Mutating a helical minibinder against a tellurite resistance protein

The target is a tellurite resistance protein from Alphaproteobacteria, or possibly one domain of it.

Target sequence: MSYVRWSRNVNSHKTPSNQRPEGLPDGVEPYRQSPVFTQDSVPDAFLQEHNTKDGVWAVIHVDSGKLFFEVPSTGTEKTLEAGDITVAEPVVPHRVEPIGAVSFWVEFWR

Starting binder sequence: NDDEDFDEMVMMMYMMMASMLRPIIEWLRSGGSGSPDSEEARRIRRLMREFLEALRELLELLEERAAAQQ

Computed backbone of the complex, before any changes:
Amino acid sequence: MSYVRWSRNVNSHKTPSNQRPEGLPDGVEPYRQSPVFTQDSVPDAFLQEHNTKDGVWAVIHVDSGKLFFEVPSTGTEKTLEAGDITVAEPVVPHRVEPIGAVSFWVEFWR
Amino acid sequence: NDDEDFDEMVMMMYMMMASMLRPIIEWLRSGGSGSPDSEEARRIRRLMREFLEALRELLELLEERAAAQQ
Repeated sequence: MSYVRWSRNVNSHKTPSNQRPEGLPDGVEPYRQSPVFTQDSVPDAFLQEHNTKDGVWAVIHVDSGKLFFEVPSTGTEKTLEAGDITVAEPVVPHRVEPIGAVSFWVEFWR
Repeated sequence: NDDEDFDEMVMMMYMMMASMLRPIIEWLRSGGSGSPDSEEARRIRRLMREFLEALRELLELLEERAAAQQ
């Protein structure tokens, strides 16, 4: 199955068991996981600049393929590969773009 | 709050499902390619299965919320 059920539990996604992602302040915790998106299912809104609410970090997990991640206000540009993660900070506009076939999901922290 | 978090998840699911539907509808409007083993036909069938699963998940979320509001 290329699509996994979204839920907070590990059966739908693997939460990295050993790490708290870099860039998260002390005291925030994960509270929601997105569905797994692919190049065919990623919302159009994610391909354009968008942001989370104040106080909400988005931790992007790439399971397979490659995902471009960009934060125009800082000039950040990353190509994420399988196993990579990155953090989108609250309110800061960012976007993603699949590079070919990809699967990725987002874990929200607050 | 929990209501706002739920509404955001539903919107995200809606947007994902809308993205999946576009190529499915286009393939159907073209009459569907003749070969069931073509890469395009396999991709469309995969998307159809994924869309149905997303819809089932959305229904479960809505039912859980309705039960919690009792």

Every structure and every effect on binding described here is computed, not measured.

The first step is M16S+P23I+E50D. The binder's M16 lies against target W6, P35, F37 and S41, P23 has no lasting contact, and E50 grazes target Y3. The combination is expected to enhance affinity and becomes the parent. S16 hydrogen bonds to the target's S41 backbone, I23 rests on target D40, and D50 meets Y3, while binder E60 loses a salt bridge to target R5. The added contacts may explain the gain, but no single mutation can be credited.

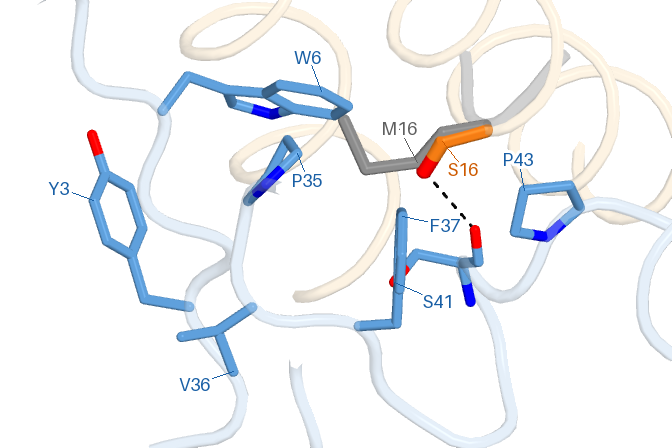
M16S near target W6, F37 and S41, with the old side chain gray, the new one orange and target residues blue. Each close-up shows one of several predicted models, with close polar atoms joined by dashes; the text goes by what most predictions agree on, which may be fewer bonds.

Next, E57->Q removes the charge from a second-helix residue that leans on target W6. Predicted affinity is essentially unchanged, and the parent stays. Q57 makes no stable contact, suggesting that the glutamate's contact is worth little.

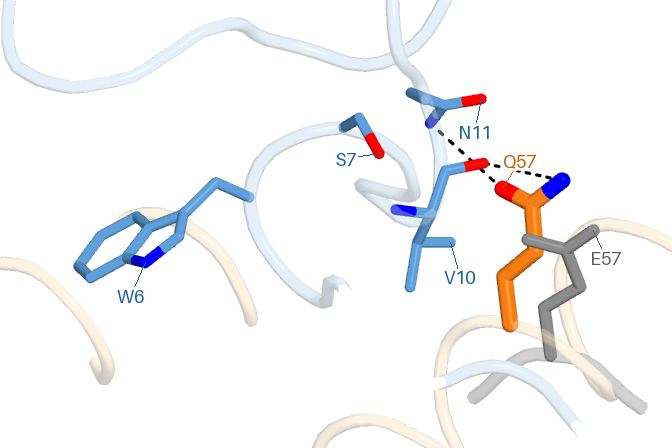
E57Q with target W6, S7, V10 and N11.

D5W+M9Y+R46Y introduces three aromatic residues. Binder D5 touches target Y31, bonds to R32 through the backbone and forms a salt bridge with R110. Binder M9 lies on R32, and R46 has no regular partner. The variant scores far below the parent and is dropped. It cannot be placed reliably on the target, so crowding by the larger rings is only a guess.

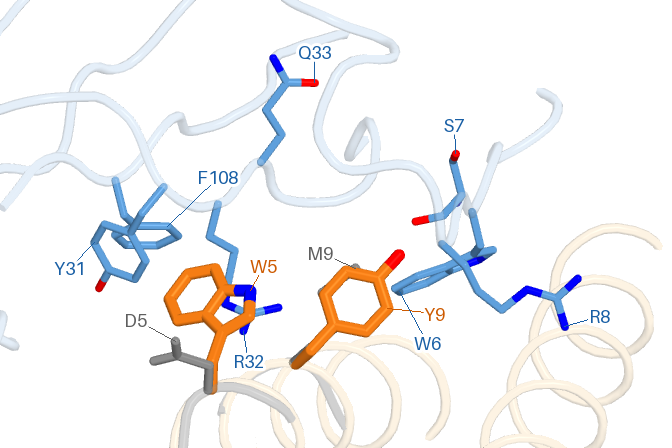
D5W and M9Y, laid onto the parent's pose, near target Y31, R32 and F108.

With E64->A, the binder gives up a salt bridge to target R8. The score is about level, so the parent is retained. A64 has no steady contact, and the ion pair seems dispensable, as solvent-exposed ones often are.

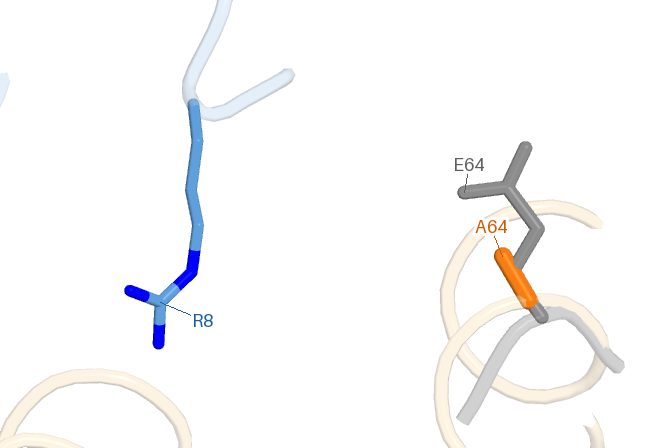
E64A beside target R8.

One helical turn away, E60->A replaces another glutamate that pairs with target R8. Again no real change in affinity is predicted, and the parent stands. Alanine loses the contact, so neither bridge to R8 appears necessary on its own.

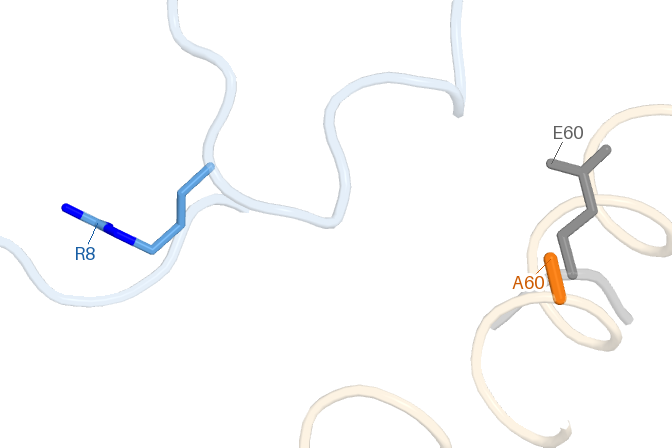
E60A beside target R8.

In D5Q+R49H+D50S, the binder's D5 starts with its contacts to target Y31, R32 and R110, R49 has no persistent partner, and D50 touches target Y3. This set is expected to reduce affinity and is discarded. Q5 keeps the Y31 and R32 contacts but lacks the R110 salt bridge, while H49 and S50 hold no contacts. Losing either the bridge or the Y3 contact could be responsible.

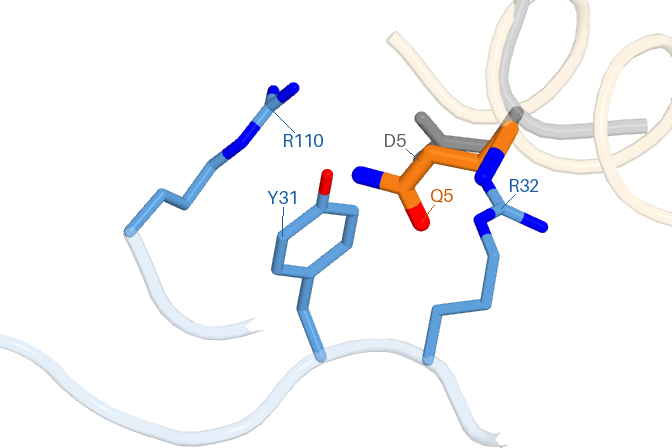
D5Q with target Y31, R32 and R110.

M15->E changes a first-helix residue that sits against target P43 and A45. It scores above the parent and takes its place. E15 still covers P43 and adds a hydrogen bond to the A45 backbone. Elsewhere, binder M9 reaches target V4 and binder E57 leaves target W6. A carboxylate is a good acceptor for backbone amides at the start of a helix, which probably suits this spot.

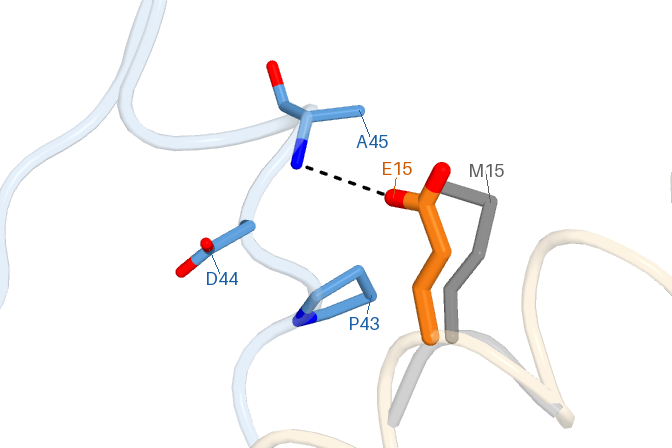
M15E with target P43, D44 and A45.

E15->W then exchanges that glutamate, with its P43 contact and A45 hydrogen bond, for a large ring. The mutation is expected to hurt, and E15 remains. Tryptophan touches target P43 but makes no backbone bond. Since methionine also lacks that bond, the site seems to reward an acceptor more than hydrophobic bulk.

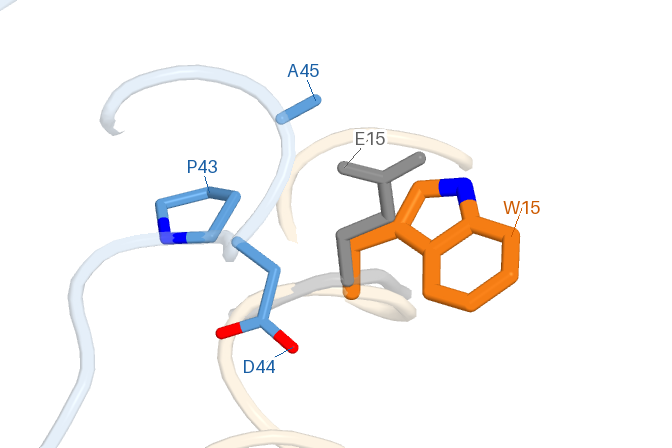
E15W with target P43, D44 and A45.

R22->K alters the binder's salt-bridge partner for target D44. Variant and parent score alike, and arginine stays. Lysine keeps the charge but makes no lasting contact, implying that this bridge contributes little.

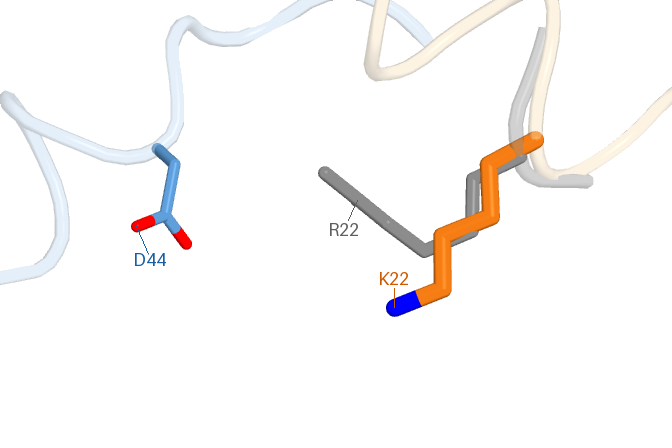
R22K beside target D44.

The next step is E57->W, where the parent's glutamate now rests on target S7. This is expected to enhance affinity, and the variant becomes the parent. The binder shifts its pose, with W57 lying across target R32, S34 and P35 and hydrogen bonding to the Q33 backbone. Binder N1 gains a backbone hydrogen bond with target K53, D5 bonds to target Y31, and M9 reaches target F108. The salt bridges from binder E4 and E8 to K53, and from D5 to R110, disappear. The indole offers a broad face and a hydrogen bond donor, probably anchoring the second helix as neither glutamate nor glutamine does.

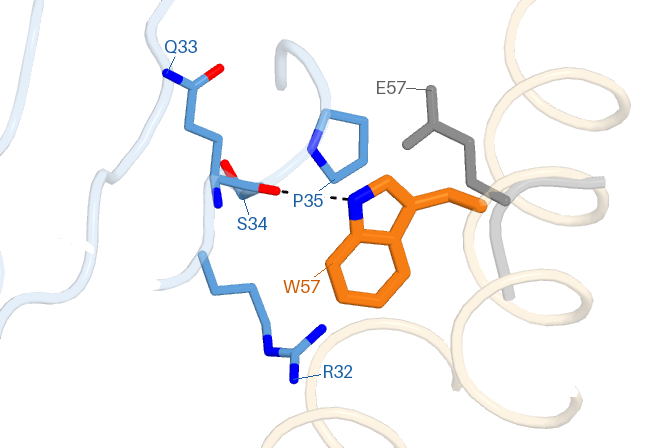
E57W with target R32, Q33, S34 and P35, the old binder laid onto the new pose.

L61->G strips the side chain from a binder residue that only brushes target R32. Predicted affinity falls sharply, and the mutation is rejected. G61 just reaches target W6. Binder E4 and D5 recover their salt bridges, but the hydrogen bonds from D5 to target Y31 and from E15 to the target's D44 backbone are lost. Leucine's slight contact cannot explain so large a drop. Glycine may instead weaken the helix that carries W57.

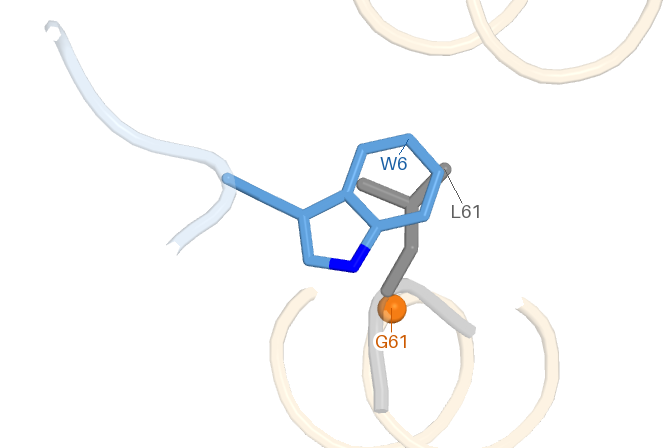
L61G near target W6, the old binder laid onto the new pose.

M9->R puts a charge where the binder's methionine nestles against target R32 and F108. It is expected to hurt greatly, so M9 is kept. R9 loses F108 and sits close to the like-charged R32. Binder W57 picks up target W6, while D5 and M13 lose their packing against target Y31 and F37. Repulsion and the loss of a nonpolar contact are the likely causes.

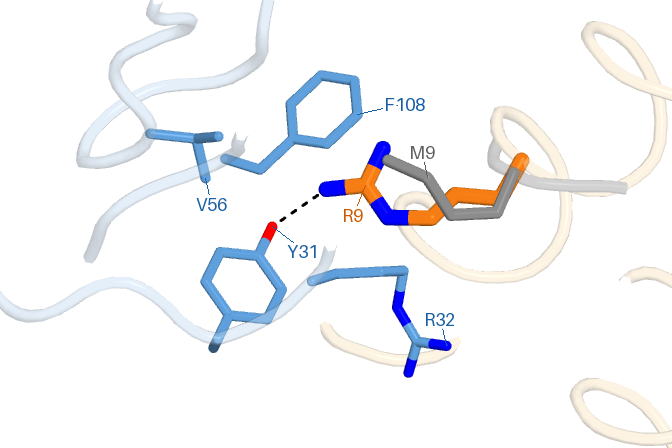
M9R with target Y31, R32, V56 and F108.

S19->P replaces a binder serine in marginal contact with target D40, V42 and D44. The predicted effect is neutral, leaving the parent in place. P19 has no steady partner, and binder I23 comes away from D40. These contacts seem minor, although they do not explain why a helix-breaking residue is tolerated.

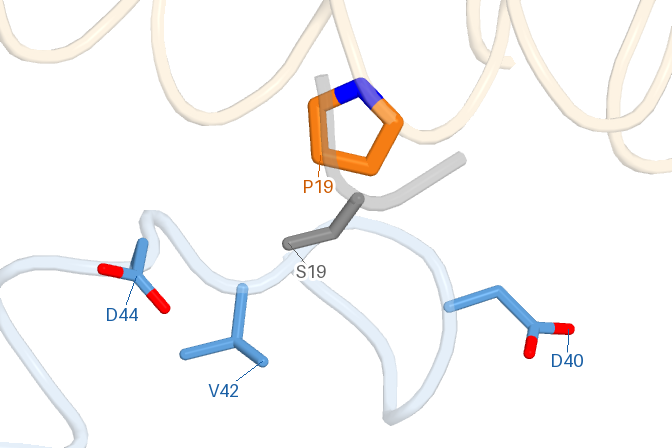
S19P near target D40, V42 and D44.

R43->K swaps the binder's arginine in a salt bridge with target D40. It scores on a par with the parent and is not adopted. Lysine preserves the bridge, so either positive side chain appears to serve.

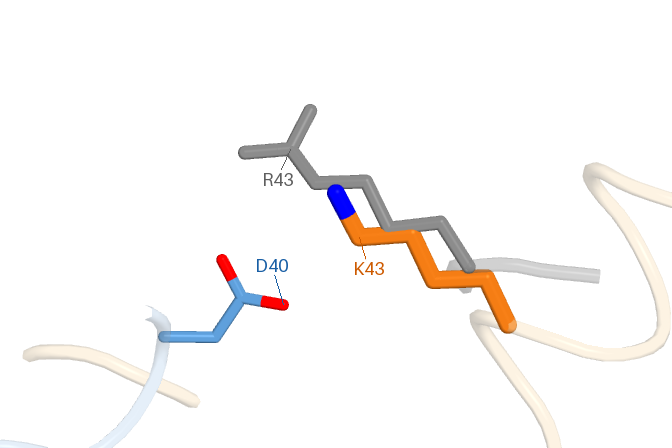
R43K beside target D40.

M9T+W57E+L61Y changes both helices. Binder M9 contacts target R32 and F108, W57 spans target R32 to P35, and L61 skims R32. A large reduction in affinity is expected, and the parent stays. The pose moves: T9 hydrogen bonds to R32 without reaching F108, E57 grazes target W6 and S7, and Y61 finds no stable partner. Binder E4 and D5 regain their salt bridges, but N1 and D5 lose their hydrogen bonds to target K53 and Y31, and D2 loses a bridge to target R110. Removing tryptophan plausibly contributes, given its earlier benefit, though the other mutations may too.

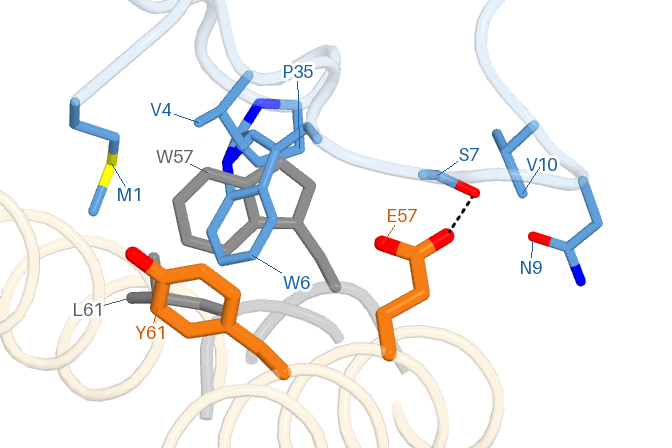
W57E and L61Y, in the variant with M9T, near target W6, S7 and P35.

E8D+W57E+L61Y makes the same replacements of W57 and L61, at target R32 to P35, and shortens binder E8, which is only just in touch with target K53. It scores well below the parent, a large loss, and is set aside. In the shifted pose, D8 forms a salt bridge with K53, and E57, Y61 and M9 all meet target W6. M9 leaves target F108, and binder D5 trades its Y31 hydrogen bond for links to target R32 and R110. The new contacts apparently cannot replace the W57 arrangement, although Y61's own effect remains unknown.

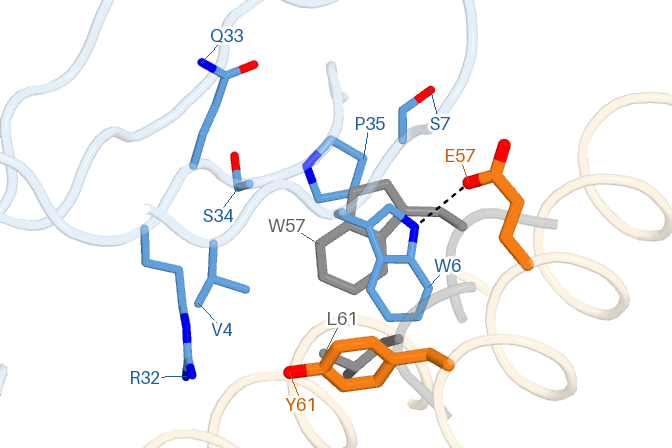
W57E and L61Y, in the variant with E8D, near target W6 and R32 to P35.

At the binder's tip, N1->Q lengthens a residue that has a backbone hydrogen bond with target K53. Affinity is expected to hold steady, and the parent is unchanged. Q1 keeps no contact, which suggests that this terminal bond matters little.

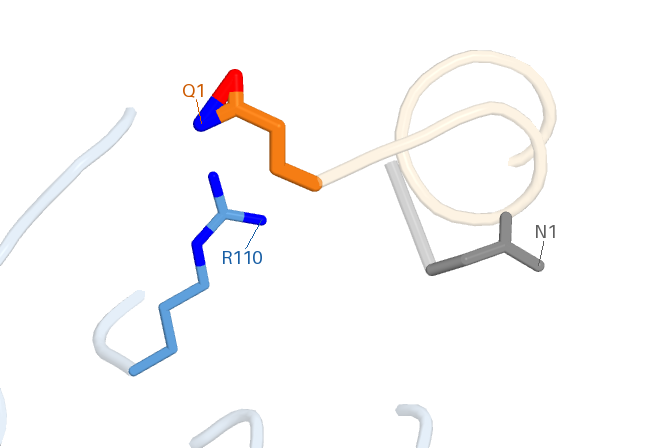
N1Q near target R110, the old binder laid onto the new pose.

N1->H replaces the same asparagine, bonded to target K53, with a ring. It scores much like the parent and is not carried forward. H1 brushes target R110, binder D2 loses its bridge to R110, and binder E4 touches K53. The probably flexible terminus seems able to exchange contacts at little cost.

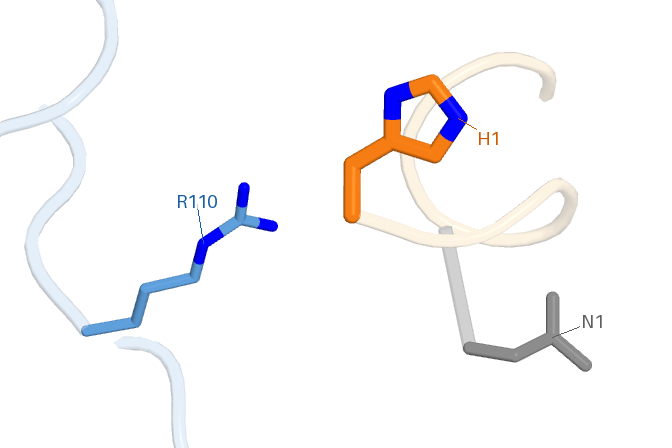
N1H near target R110, the old binder laid onto the new pose.

The best design carries M15E+M16S+P23I+E50D+E57W. It scores far above the starting binder, and its interface is predicted with confidence.

Final binder sequence: NDDEDFDEMVMMMYESMASMLRIIIEWLRSGGSGSPDSEEARRIRRLMRDFLEALRWLLELLEERAAAQQ

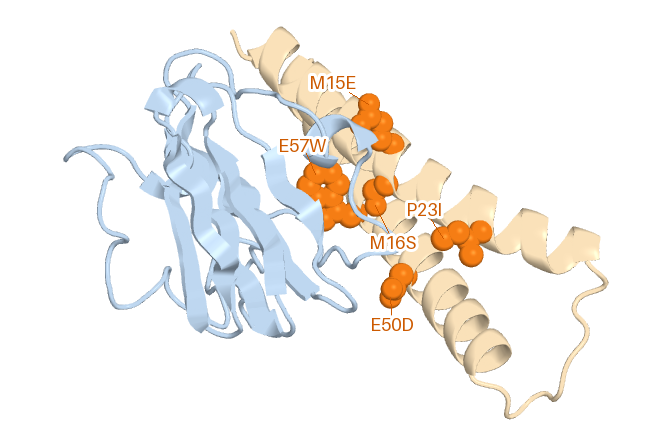
The final complex, with the target pale blue, the binder pale orange and the side chains that differ from the start as orange spheres.

For this target, the predictions favor a tryptophan at binder position 57 to cover target R32 to P35, and a glutamate at 15 to bond with the backbone of target D44 and A45. They favor methionine at 9, against target R32 and F108. Beside it, binder M12 and M13 cover a nonpolar patch formed by target P35, F37, P43, F46 and F108, though neither is varied here. Binder S16 bonds to the target's S41 backbone, I23 meets target D40, and D5 bonds to target Y31, but their support comes only from combined mutations. Arginine or lysine suits binder position 43 opposite D40, while the single substitutions at 1, 19, 22, 60 and 64 make little predicted difference.

The predictions argue against a positive charge at binder position 9, tryptophan at 15 and glycine at 61, and against the combinations that put aromatics at 5 and 9 or remove W57. Overall, they favor close packing and hydrogen bonds to the target's backbone over additional surface salt bridges.